Scientist: The target is large ribosomal subunit protein uL22 from Clostridium perfringens: MEAKAIAKYVRMSPTKVGVVLDLIRGKNVNEAFAILKYTPRDAAEVISKVLKSAVANAENNHELDANRLFVAEAHVGHGPTLKRFRPMDHGKAFRINKRTSNITLVVKERA

The starting design is a 72-residue minibinder: PRLSMEELFNLLFEMIDALEERFEEGEISEEEFESYLDKIVSMQKKIIADPESEEAKATEREMVEYGKKILQ

Predicted complex (target, then binder):
């Protein structure tokens, strides 16, 4: 029995998201929240919100005990790239790409 | 001196930012970027798994030195 939450178009590079997801994958939910408390604020806020949603879905839809949940799956996908141009000398523009991420978290109850 | 967990994660993110910038500017290849990233993630995992172990303390020192090279 599992529950899922997804966040799309998160304004954070898939690299940073992926690293954090690698650290929380397989952890009990309480451990995952503890790790997220130490991550830089913008990453912590976004990923914690997705994890909270997955936990709430597990509690609401399957009546699971949050204290027995673990992060069974954690995936990052590439969202659209946000393009910004920095003004420069004549005939030259420097593109600064802001990547976005699609985050998927799945929680399951341990036996 | 030991880093707090918060300081360790801040260092990790600073290193990722620097690596992404160097890759976007063409200073390192995609293969080099992935190699650097795999190494720093591996070190982070070792440290947080058992922070008080001698292995974690040695790995933390290595990560700090590695960070000096990346962030210079």
């Amino acid at each position: 029995m599992e529950a899922k939450a997804i966040a799309k178009y998160v304004r954070m590079s898939p690299t940073k998201v992926g690293v954090v997801l690698d650290l929380i994958r397989g952890k009990n939910v309480n451990e995952a929240f503890a790790i997220l408390k130490y991550t830089p604020r913008d990453a912590a806020e976004v990923i914690s919100k997705v994890l909270k949603s997955a936990v709430a879905n597990a509690e609401n839809n399957h009546e699971l005990d949050a204290n027995r949940l673990f992060v069974a799956e954690a995936h990052v996908g590439h969202g659209p790239t946000l393009k910004r141009f920095r003004p420069m000398d004549h005939g030259k523009a420097f593109r600064i790409n802001k990547r976005t991420s699609n985050i998927t978290l799945v929680v399951k109850e341990r036996a | 001196p030991r880093l707090s967990m918060e300081e360790l994660f801040n260092l990790l993110f600073e290193m990722i930012d620097a690596l992404e910038e160097r890759f976007e500017e063409g200073e390192i290849s995609e293969e080099e970027f992935e190699s650097y990233l795999d190494k720093i993630v591996s070190m982070q995992k070792k440290i947080i798994a058992d922070p008080e172990s001698e292995e974690a303390k040695a790995t933390e020192r290595e990560m700090v030195e590695y960070g000096k090279k990346i962030l210079q």

Where do they meet?

Colleague: The binder's first two helices cover a largely hydrophobic target patch formed by Val19, Val20, Leu23, Ile35, Tyr38, Thr39, Pro40 and Ala43. The target's Ser13, Thr15, Lys16, Asp22 and Arg99 add polar groups. All structures and outcomes here are computed predictions, unverified by measurement. Each round mutates the incumbent, the best binder so far, and is judged against it.

Scientist: Is F13Q likely to reinforce the interaction?

Colleague: No, it likely undermines it severely. In helix 1, the binder's Phe13 rests against target Lys16, Val20, Pro40 and Ala43. With glutamine, no reliable pose emerges, suggesting that a polar amide cannot replace the hydrophobic ring.

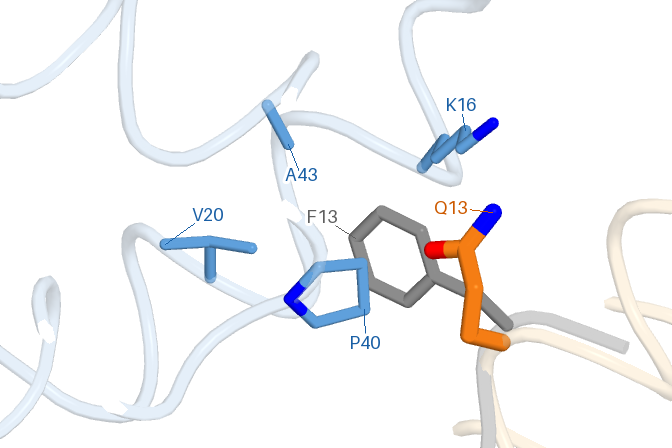
F13Q, with the old side chain gray, the new one orange, and target Lys16, Val20, Pro40 and Ala43 blue. These views use one predicted model apiece and draw its polar contacts as dashes; the text follows the consensus of the predictions, so the two can differ.

Scientist: Does binding get worse or better with E20N?

Colleague: Most likely neither. The helix 1 glutamate hydrogen-bonds to target Ser13 and Thr15 and forms a salt bridge with Arg99. Asparagine offers only a hydrogen bond to that arginine, so the charge appears dispensable.

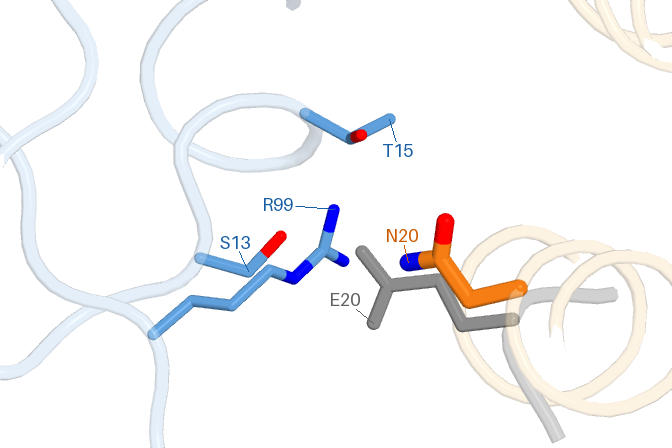
E20N beside target Ser13, Thr15 and Arg99.

Scientist: Is I16V a gain, a loss or neutral for binding?

Colleague: A predicted gain, and it becomes the incumbent. This helix 1 isoleucine presses against target Thr15, Lys16 and Val19, which valine only grazes. Binder Phe13 picks up target Thr39, binder Glu20 packs against target Thr15, and binder Ile48 moves from target Leu23 to Ile35. The smaller side chain may let its neighbours settle better.

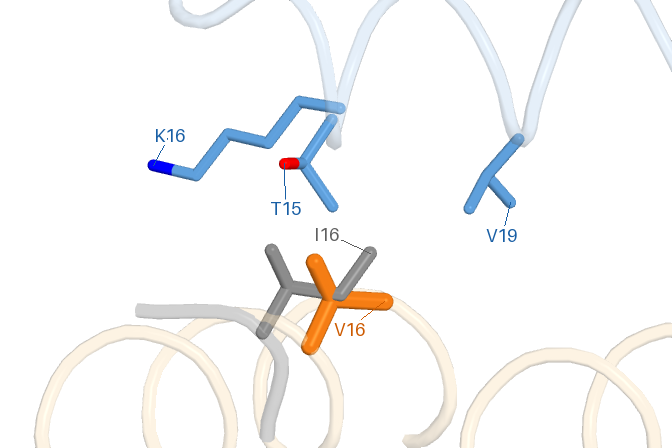
I16V facing target Thr15, Lys16 and Val19.

Scientist: Weaker or stronger with L37M?

Colleague: Weaker, by prediction. Either side chain reaches target Thr15 from helix 2, but the new contacts of binder Phe13 and Ile48 disappear, with the latter returning to target Leu23. Flexible methionine may support the arrangement less well than branched leucine.

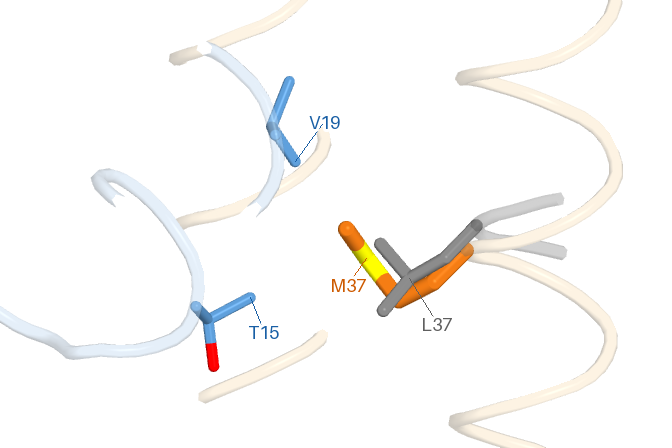
L37M near target Thr15 and Val19.

Scientist: Is I48Y likely to reinforce the interaction?

Colleague: No, it likely leaves it as is. The helix 2 isoleucine touches target Ile35, while tyrosine also reaches target Tyr38 and Glu31, hydrogen-bonding to the latter. Binder Leu12 loses target Val19, however, which may offset the additions.

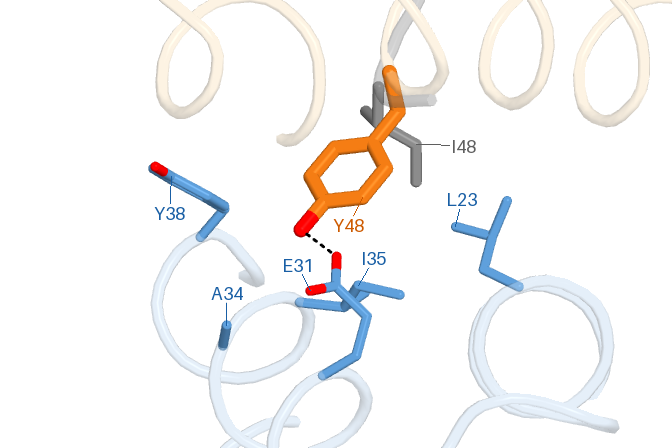
I48Y among target Glu31, Ile35 and Tyr38.

Scientist: Does binding get worse or better with E20W and K45H together?

Colleague: Much worse, most likely. Tryptophan lies against target Arg99 but gives up glutamate's salt bridge and hydrogen bonds. In helix 2, lysine only brushes target Asp22 and Leu23, whereas histidine hydrogen-bonds to the aspartate's backbone and packs against the leucine. A bulky ring may suit the polar surroundings of binder position 20 poorly, but either mutation could be responsible.

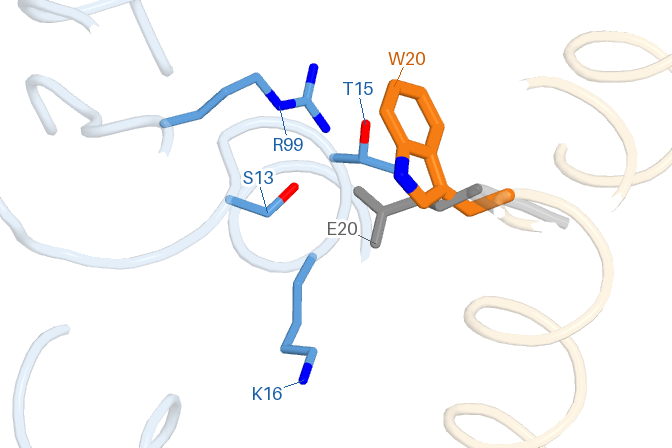
E20W beside target Ser13, Thr15, Lys16 and Arg99.

Scientist: How would you label I48L: gain, loss or neutral?

Colleague: Neutral, as modelled. The side chain trades target Ile35 for Leu23, apparently an even exchange of hydrophobic partners.

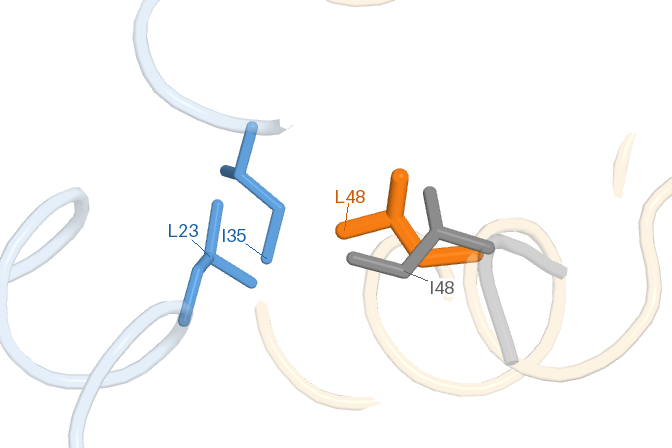
I48L with target Leu23 and Ile35.

Scientist: Is the binder weaker or stronger with E6D and F13Y?

Colleague: Predicted weaker. At position 6 in helix 1, either acid barely reaches target Tyr38. The incumbent's Phe13 touches target Val20 and Thr39, while tyrosine contacts target Lys16, Val20, Pro40 and Ala43 and hydrogen-bonds to the lysine's backbone. Burying a hydroxyl may cost more than that bond repays, though the mutations are not tested separately.

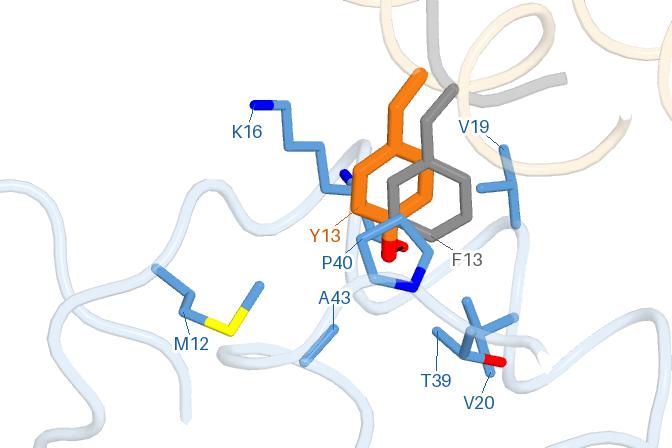
F13Y among target Lys16, Val20, Thr39, Pro40 and Ala43.

Scientist: With I16V now in place, is F13Q likely to reinforce the interaction?

Colleague: No, it likely undermines it badly again. The ring that meets target Val20 and Thr39 is gone, and the binder cannot be placed with confidence. The need for hydrophobic packing here seems to persist.

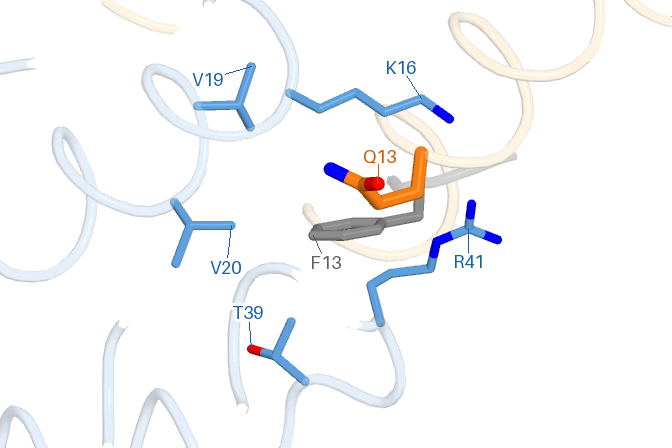
F13Q near target Lys16, Val20 and Thr39.

Scientist: Does F13K make binding worse or better?

Colleague: Far worse, most likely, again without a dependable pose. Lysine would bring a charge to where the ring meets target Val20 and Thr39, and the target's nearby Lys16 and Arg41 may repel it.

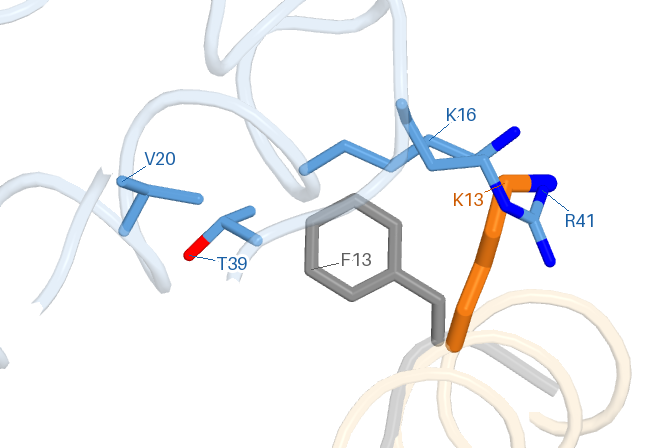
F13K laid onto the incumbent's pose, with target Lys16, Val20, Thr39 and Arg41.

Scientist: Gain, loss or neutral for E24H?

Colleague: Predicted neutral. This helix 1 glutamate forms a salt bridge with target Arg99, which histidine hardly reaches. The bridge may add little because binder Glu20 already pairs with that arginine.

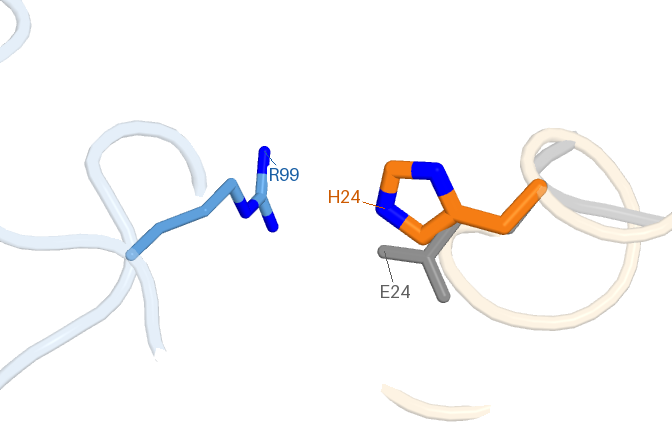
E24H beside target Arg99.

Scientist: Weaker or stronger with E20L plus V41Y?

Colleague: Much weaker, by prediction, and the pose becomes uncertain. Leucine cannot reproduce glutamate's polar bonds to target Ser13, Thr15 and Arg99. Tyrosine may be too large where the helix 2 valine meets target Val19. Their separate effects are unknown.

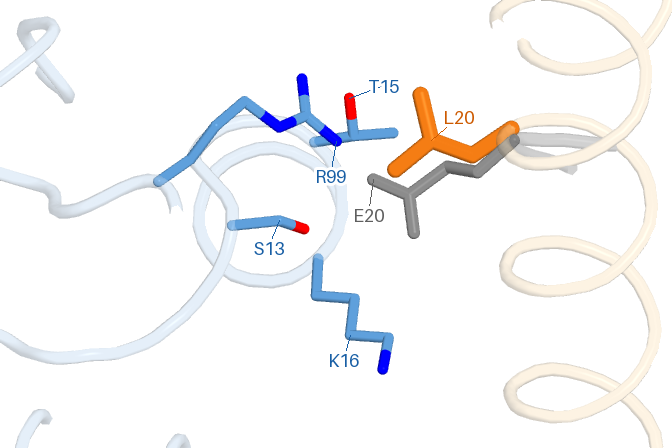
E20L laid onto the incumbent's pose, with target Ser13, Thr15, Lys16 and Arg99.

Scientist: Are E6P and N10Q together likely to reinforce the interaction?

Colleague: Yes, they likely do, and both join I16V in the incumbent. Proline packs against target Tyr38, which glutamate only skims. Further along helix 1, glutamine stays as marginal to target Pro40 as asparagine. Binder Val16 closes onto target Lys16 and Val19, while binder Leu12 loses the latter. Proline often suits both aromatic faces and the first turn of a helix, a plausible explanation, but the credit belongs to the pair.

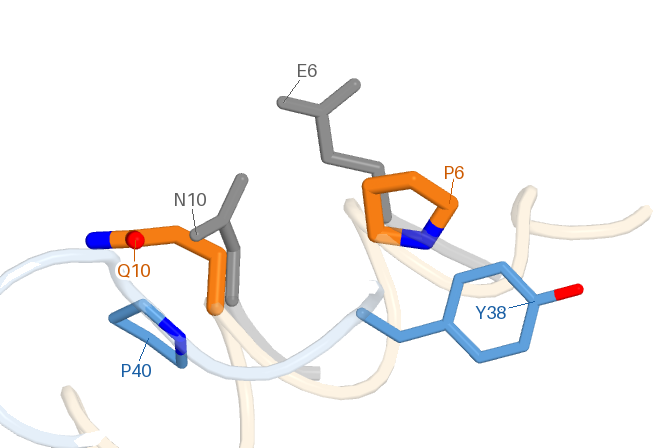
E6P and N10Q with target Tyr38 and Pro40.

Scientist: Does binding get worse or better with F13A and V41A?

Colleague: Much worse, most likely, with no trustworthy pose. The alanines remove the ring lying against target Lys16, Val20, Pro40 and Ala43, and the branches touching target Val19. Lost hydrophobic packing is the probable cause, though each mutation's share is unclear.

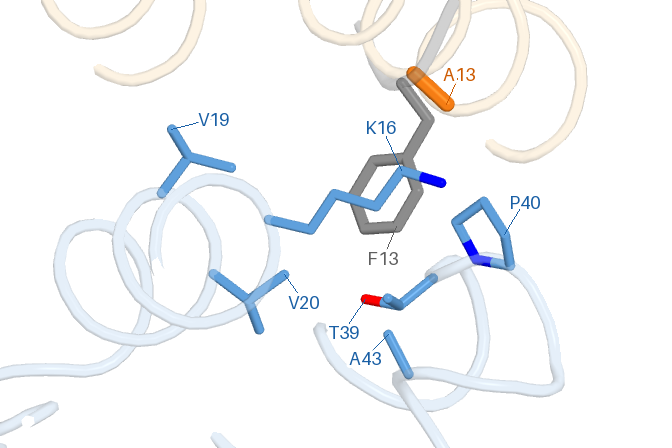
F13A laid onto the incumbent's pose, near target Lys16, Val20, Pro40 and Ala43.

Scientist: Would you call M5E a gain, a loss or neutral?

Colleague: A large predicted loss. Both side chains touch target Tyr38 from early in helix 1, and only binder Val16's contact with target Lys16 disappears, so the contacts explain little. A carboxylate may be a poorer partner for the aromatic ring than nonpolar methionine.

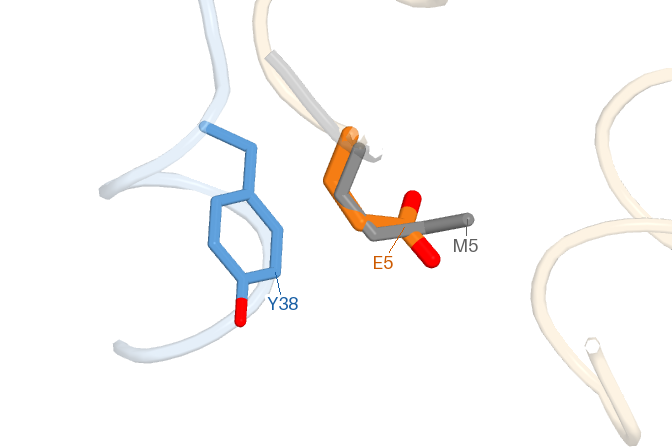
M5E beside target Tyr38.

Scientist: Weaker or stronger with F9L?

Colleague: Weaker, as computed. This helix 1 phenylalanine spans target Leu23, Ile35, Tyr38 and Thr39, of which leucine keeps only Leu23 and Tyr38. The pose shifts, and although new contacts form, binder Glu20 loses target Thr15 and binder Val16 loses target Val19. The broad ring probably helps hold the binder in position.

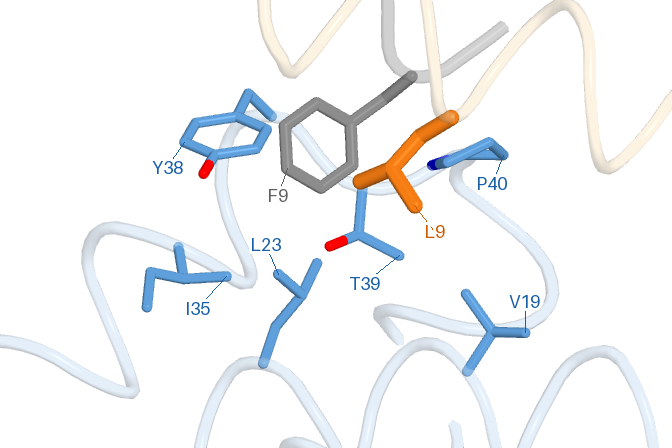
F9L among target Leu23, Ile35, Tyr38 and Thr39.

Scientist: Is M63L likely to reinforce the interaction?

Colleague: No, it likely stays as is. Binder Leu12 regains target Val19, but neither methionine nor leucine makes lasting contact with the target from helix 3, which probably explains the indifference.

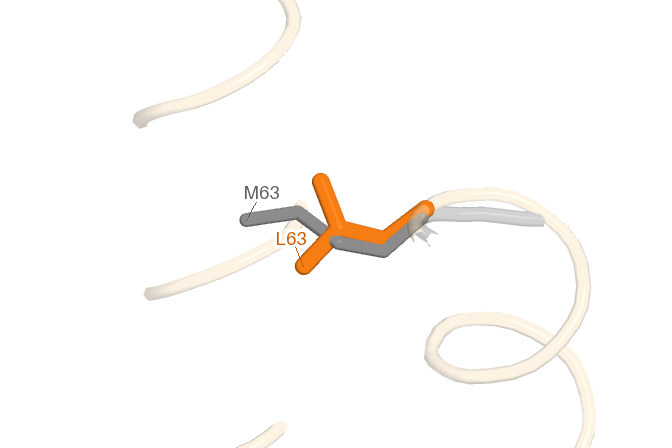
M63L, with no target residue close enough to draw.

Scientist: Is binding worse or better with E24D?

Colleague: Most likely neither. The shorter acid keeps the salt bridge to target Arg99. Since histidine is also tolerated, this position seems undemanding.

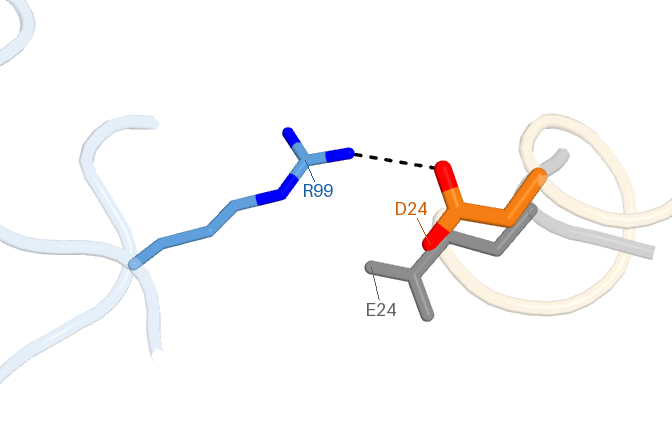
E24D beside target Arg99.

Scientist: Which design comes out best overall?

Colleague: The one carrying E6P, N10Q and I16V, predicted to be far better than the start and confidently placed on the target: PRLSMPELFQLLFEMVDALEERFEEGEISEEEFESYLDKIVSMQKKIIADPESEEAKATEREMVEYGKKILQ

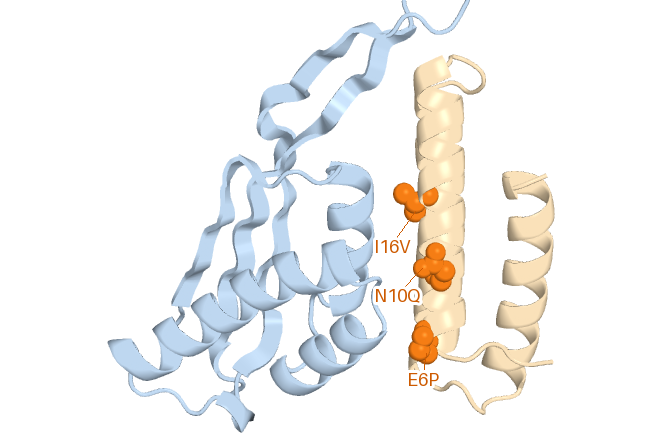
The final complex, with the target pale blue, the binder pale orange, and side chains that differ from the start as orange spheres.

Scientist: What does this target want from a binder?

Colleague: The predictions favor a hydrophobic face on helix 1. Binder Phe13 belongs against target Val20 and Pro40, and binder Phe9 across target Leu23, Ile35 and Tyr38. That tyrosine also takes binder Met5 and Pro6, the proline tested only alongside Gln10. Fit seems to matter more than bulk: valine beats isoleucine at binder position 16, and leucine beats methionine at 37.

At the polar edge, binder position 20 accepts glutamate or asparagine, both able to bond to target Arg99. Binder Asp17 pairs with target Lys16, though its importance is untested. Binder positions 24, 48 and 63 tolerate the substitutions tried.

The predictions argue against glutamine or lysine at binder position 13, an acid at 5, and leucine in place of the ring at 9. Tyrosine or alanine at 13, hydrophobic residues at 20, and resizing binder Val41 also look risky, although that evidence comes only from paired mutations.